User: A phenylalanine sits on a strand near the N-terminus of my target, the addiction module toxin RelE from Bifidobacteriaceae. How does this nanobody meet it?
Target: MPKPPFYSPIYLRDVKKYKQKHYDIEQVINIVRLICNGADSRELATYRDHILKGSYKGVHELHVSADVLLLYQVKEDCIIFLRLGSHDDLF
Starting nanobody: EVQLVESGGGLVQPGGSLRLSCAASGGTSDDSGMGWFRQAPGKEREFVAAINGLLGSTAYADSVKGRFTISADNSKNTAYLQMNSLKPEDTAVYYCAKVSDSNDLDWGQGTLVTVSS

Reply: That residue, F6, lies against the binder's F37, A50, V99 and L105, numbered sequentially rather than by an antibody scheme. The binder's CDR2 covers target Y7 and L12, and its R45 forms a salt bridge with target D77. Structures and outcomes here all come from computed predictions, with no affinity measured. Each step is compared with the template, the best design so far.

User: What does G to D at position 35, in CDR1, do?

Reply: It ranks far worse. The glycine just grazes target F6, and with aspartate there is no reliable pose. Burying a charge beside an aromatic ring is probably costly.

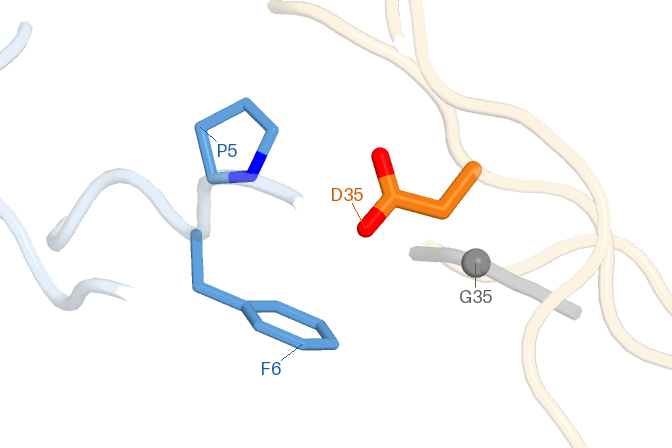
G to D at position 35 near target P5 and F6, with the old side chain gray, the new one orange and target residues blue. In every panel, a dashed line is a polar contact in that particular model; only those that persist from model to model count as bonds in the text.

User: What about G to S at position 33 with G to T at position 53?

Reply: The pair ranks better and becomes the template. Binder G33 hardly reaches target Y7, whereas serine packs against target F6 and hydrogen-bonds to the Y7 backbone through both its backbone and its hydroxyl. Binder V99 also gains target S8. Position 53 has no lasting contact either way, so serine is the likelier contributor, though it is not tested alone.

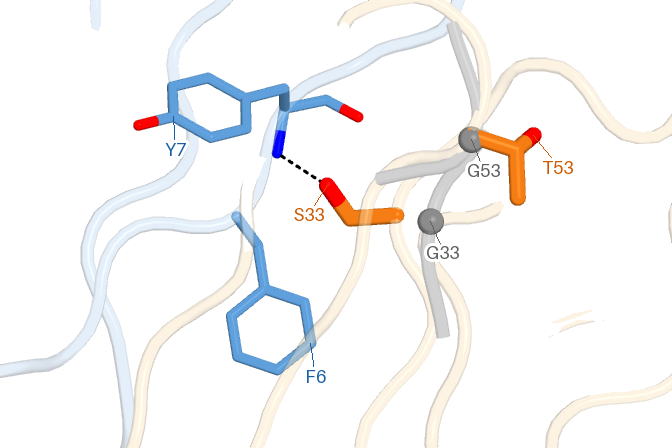
G to S at position 33 and G to T at position 53, with target F6 and Y7.

User: And S to A at position 33 with L to V at position 55?

Reply: Predicted affinity falls sharply. Alanine still meets target F6 but makes neither hydrogen bond to Y7. In CDR2, the shorter valine gives up leucine's contacts with target L12 and V15, and binder A50 leaves target F6. Either replacement could be responsible.

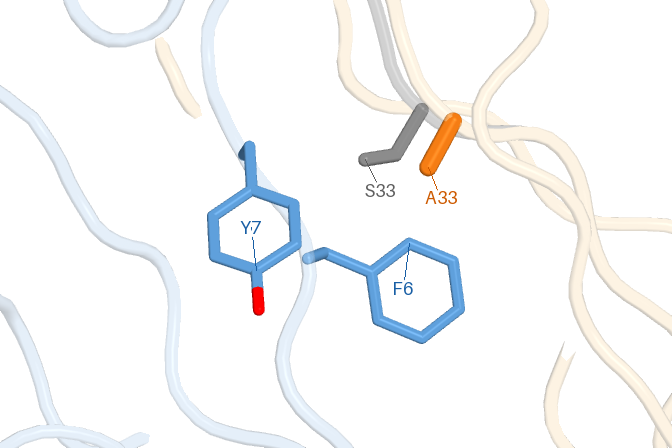
S to A at position 33, beside target F6 and Y7.

User: How does S to V at position 32 fare?

Reply: It is a predicted gain, and the template takes it. The serine rests on target P9, while valine has no steady contact, so the benefit seems indirect. Binder D31 gains a salt bridge to target K16, and binder L54 and L55 reach target V15 and Y7 respectively. In exchange, binder F37 leaves target P4, and binder S33 loses its F6 packing and its hydroxyl bond to Y7.

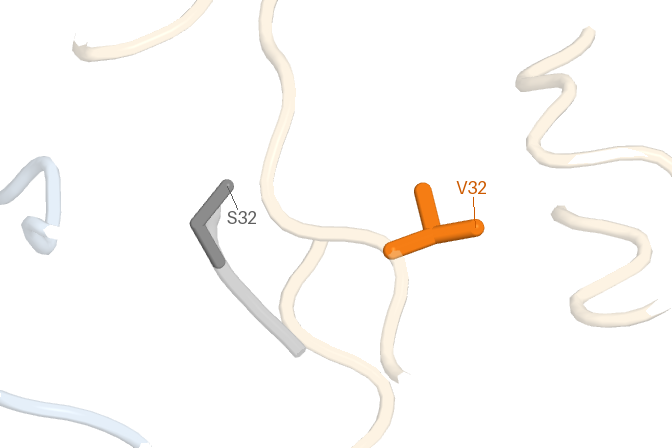
S to V at position 32, with the old binder laid onto the new pose and no target residue close enough to draw.

User: What happens with N to D at position 103, in CDR3?

Reply: The ranking is essentially unchanged, so the template keeps asparagine. Both side chains lie against target L82, suggesting that their similar shape matters more than charge here.

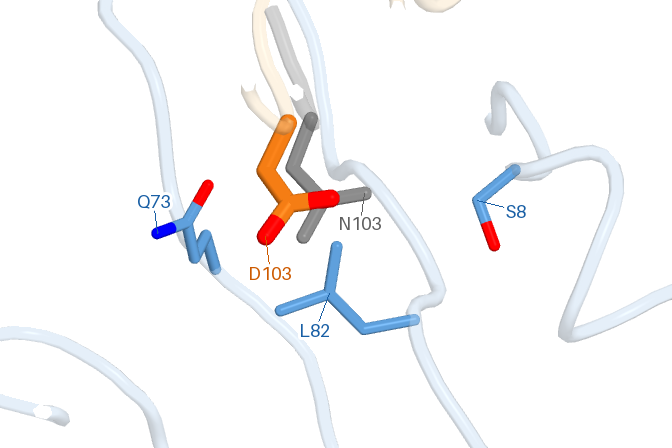
N to D at position 103, near target S8, Q73 and L82.

User: And V to F at position 99?

Reply: That brings a large predicted loss. This CDR3 valine fits against target F6, Y7, S8 and I80. Phenylalanine keeps S8 and I80 and adds P9, but leaves F6 and Y7. Binder S33 regains its bond to target Y7, yet the bridge to target K16 breaks and binder F47 and L54 lose packing. The ring seems too big for the space.

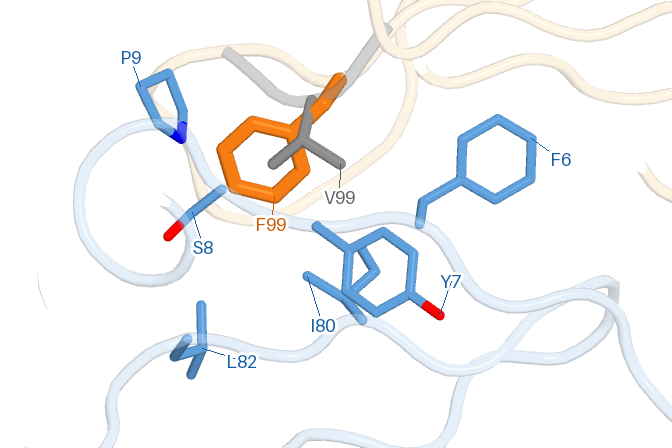
V to F at position 99, among target F6, Y7, S8, P9, I80 and L82.

User: How about S to Y at position 33?

Reply: The design ranks far worse. In this template the serine only brushes target Y7 and L12. Tyrosine packs against target F6 and Y7 and hydrogen-bonds to the P5 backbone, but binder F47 comes off F6. Despite the added contacts, its bulk may disturb how the framework sits.

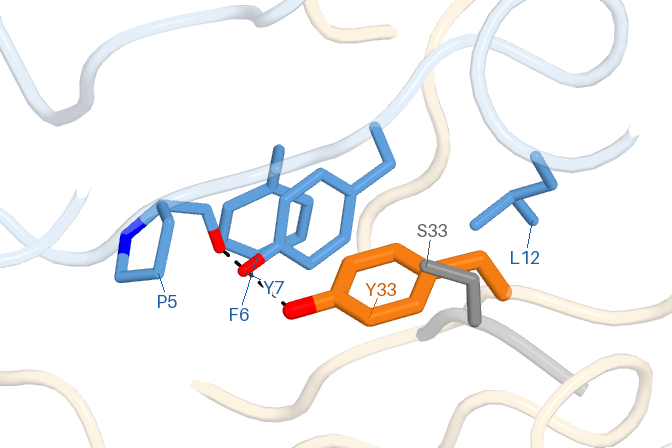
S to Y at position 33, with target P5, F6, Y7 and L12.

User: What does G to T at position 35 give?

Reply: Predicted affinity drops steeply. Threonine presses on target F6, which glycine only skims, and binder A97 gains F6 too. However, binder F37 and R45 both lose target D77, and binder F47 loses F6. The glycine probably leaves room that the target's ring needs.

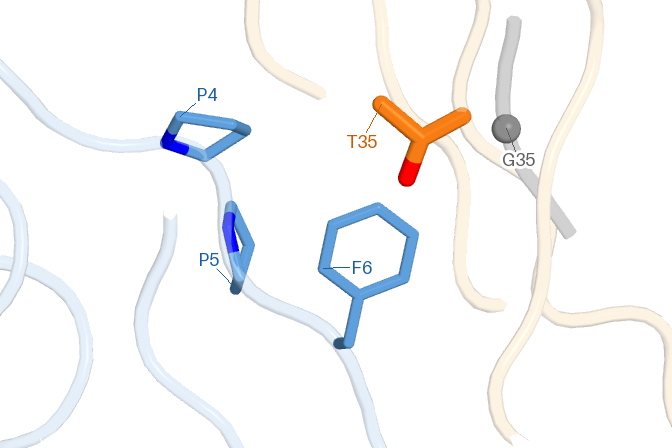
G to T at position 35, beside target P4, P5 and F6.

User: And S to M at position 33 with L to I at position 55?

Reply: Together they rank far worse. Methionine, like serine, hardly touches target Y7, and isoleucine loses leucine's packing on that ring. Binder F37 regains target P4, but the K16 bridge goes, along with binder F47's contact on target F6 and binder L54's on target V15. The two effects cannot be separated.

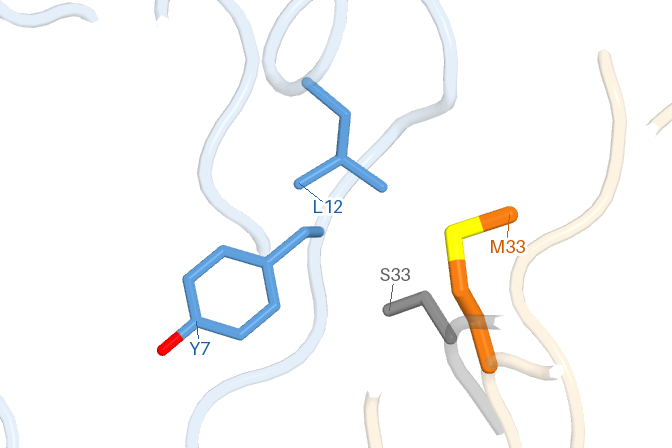
S to M at position 33, near target Y7 and L12.

User: What about G to N at position 35 with D to S at position 104?

Reply: The predicted loss is large. Unlike glycine, asparagine packs on target F6 and bonds to the P5 backbone, while serine gives up aspartate's salt bridge to target K75. Some packing appears elsewhere, but the same framework contacts with target D77 and F6 vanish as with threonine at 35. That suggests crowding again, though the missing K75 bridge may contribute.

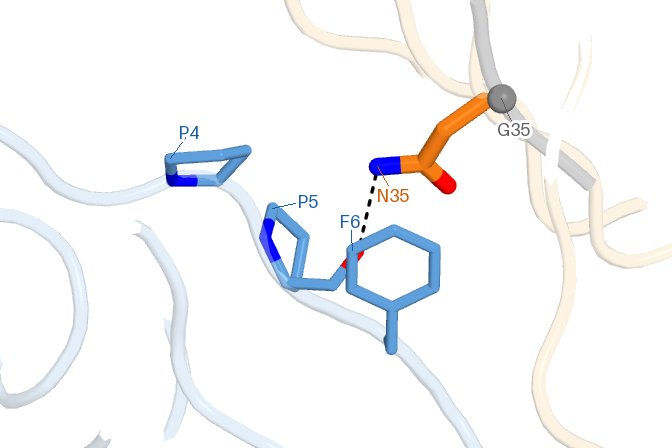
G to N at position 35, with target P4, P5 and F6.

User: How do L to F at position 55 and A to P at position 97 do?

Reply: Predicted affinity falls a long way. Phenylalanine trades leucine's contact on target Y7 for V15, K19 and I25. Proline, like alanine, scarcely meets target F6, but could strain the base of CDR3. Binder S33 and N103 gain hydrogen bonds, while binder F47, V99 and L105 lose target F6, Y7 and I80 respectively. Neither replacement can be singled out.

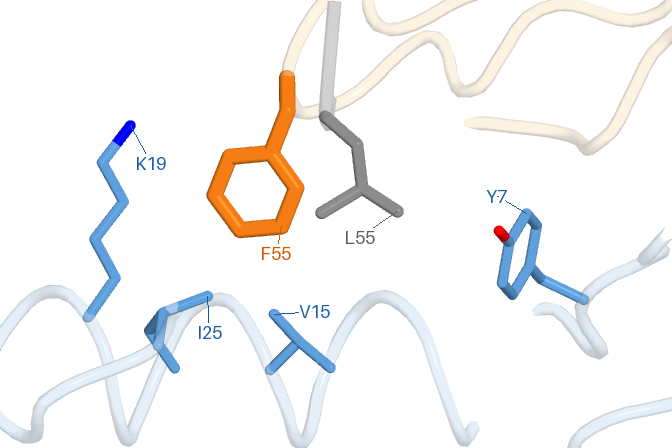
L to F at position 55, among target Y7, V15, K19 and I25.

User: And L to I at position 55 with V to F at position 99?

Reply: This ranks far below the template. Isoleucine keeps target Y7 and adds I29, but phenylalanine again exchanges valine's F6 contact for P9, and the K16 bridge breaks. The replacement at 99 gives a large predicted loss by itself, so this says little about isoleucine.

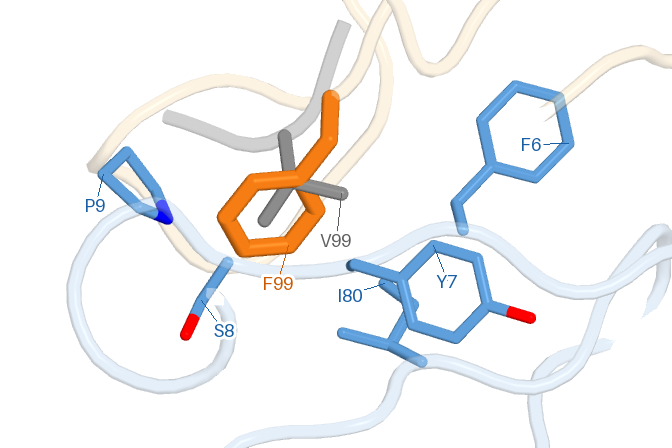
V to F at position 99, with target F6, Y7, S8, P9 and I80.

User: What does S to F at position 33 do?

Reply: It causes a large predicted loss. The ring lies on target F6 and Y7, where serine makes little contact, and binder F47 loses F6. Tyrosine does the same, which points to ring size rather than tyrosine's hydroxyl.

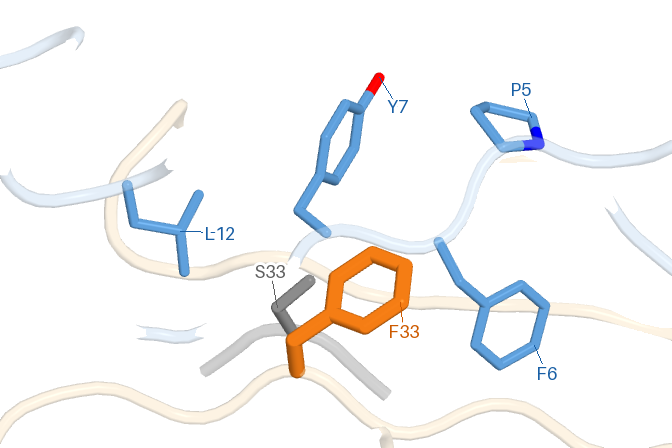
S to F at position 33, near target P5, F6, Y7 and L12.

User: And S to L at position 33 with D to V at position 104?

Reply: The combination ranks far worse. No dependable pose emerges, so contacts cannot explain it. Leucine adds bulk where serine skims target Y7 and L12, and valine cannot make aspartate's salt bridge to target K75. Either might matter.

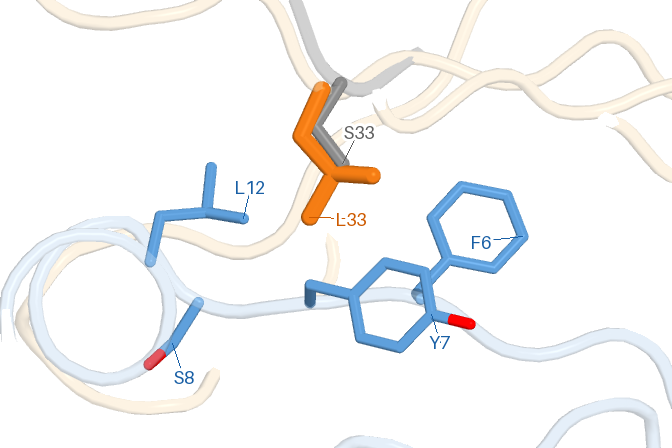
S to L at position 33, beside target F6, Y7, S8 and L12.

User: What about N to A at position 52 with S to G at position 100?

Reply: Predicted affinity rises, and both enter the template. Alanine packs on target Y7 as asparagine does, and binder L55 gains target V15. Glycine drops serine's faint touch on target P9. Smaller side chains may let the loops settle, but the credit cannot be divided.

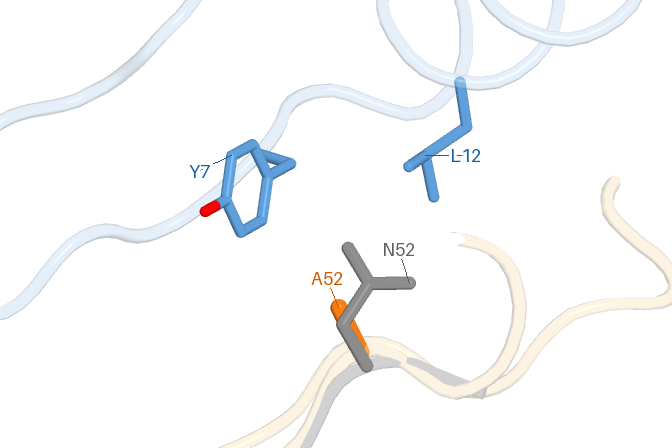
N to A at position 52, near target Y7 and L12.

User: How does S to T at position 33 fare?

Reply: It ranks worse, so serine stays. Threonine packs on target L12, which serine only grazes, while binder L54 loses target V15. Even one extra methyl group may nudge CDR2 off the target's helix.

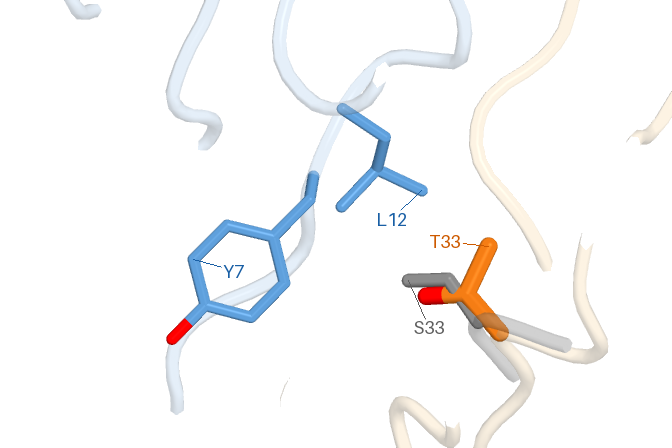
S to T at position 33, with target Y7 and L12.

User: Which design is best overall, and what does this target want?

Reply: The best carries V32, S33, A52, T53 and G100. It ranks far better than the start, with a confidently predicted interface.
Final nanobody: EVQLVESGGGLVQPGGSLRLSCAASGGTSDDVSMGWFRQAPGKEREFVAAIATLLGSTAYADSVKGRFTISADNSKNTAYLQMNSLKPEDTAVYYCAKVGDSNDLDWGQGTLVTVSS

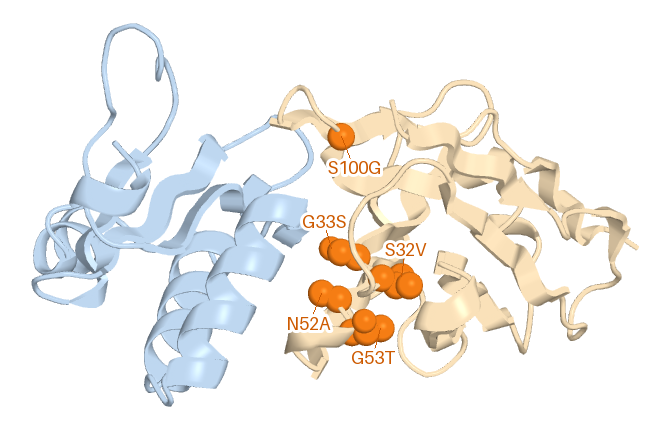
The final complex, with the target pale blue, the binder pale orange and side chains that differ from the start as orange spheres.

The predictions favor a hydrophobic cradle for target F6, made of binder F37, F47, A50, V99 and L105, with glycine at 35 leaving room. Binder A52, L55 and V99 meet target Y7, and the leucines at 54 and 55 cover the helix at target L12 and V15. Opposite charges pair around this core: binder D31 with target K16, binder R45 with target D77, and binder D104 with target K75.

On the binder, the predictions also favor valine over serine at 32 and a small serine at 33, and accept asparagine or aspartate at 103. They disfavor aromatic rings at 33 and 99 and every side chain tried at 35. Keeping L55 and D104 looks prudent, although both are only replaced in pairs. Above all, avoid added bulk beside target F6, where new contacts repeatedly come at the expense of the framework's.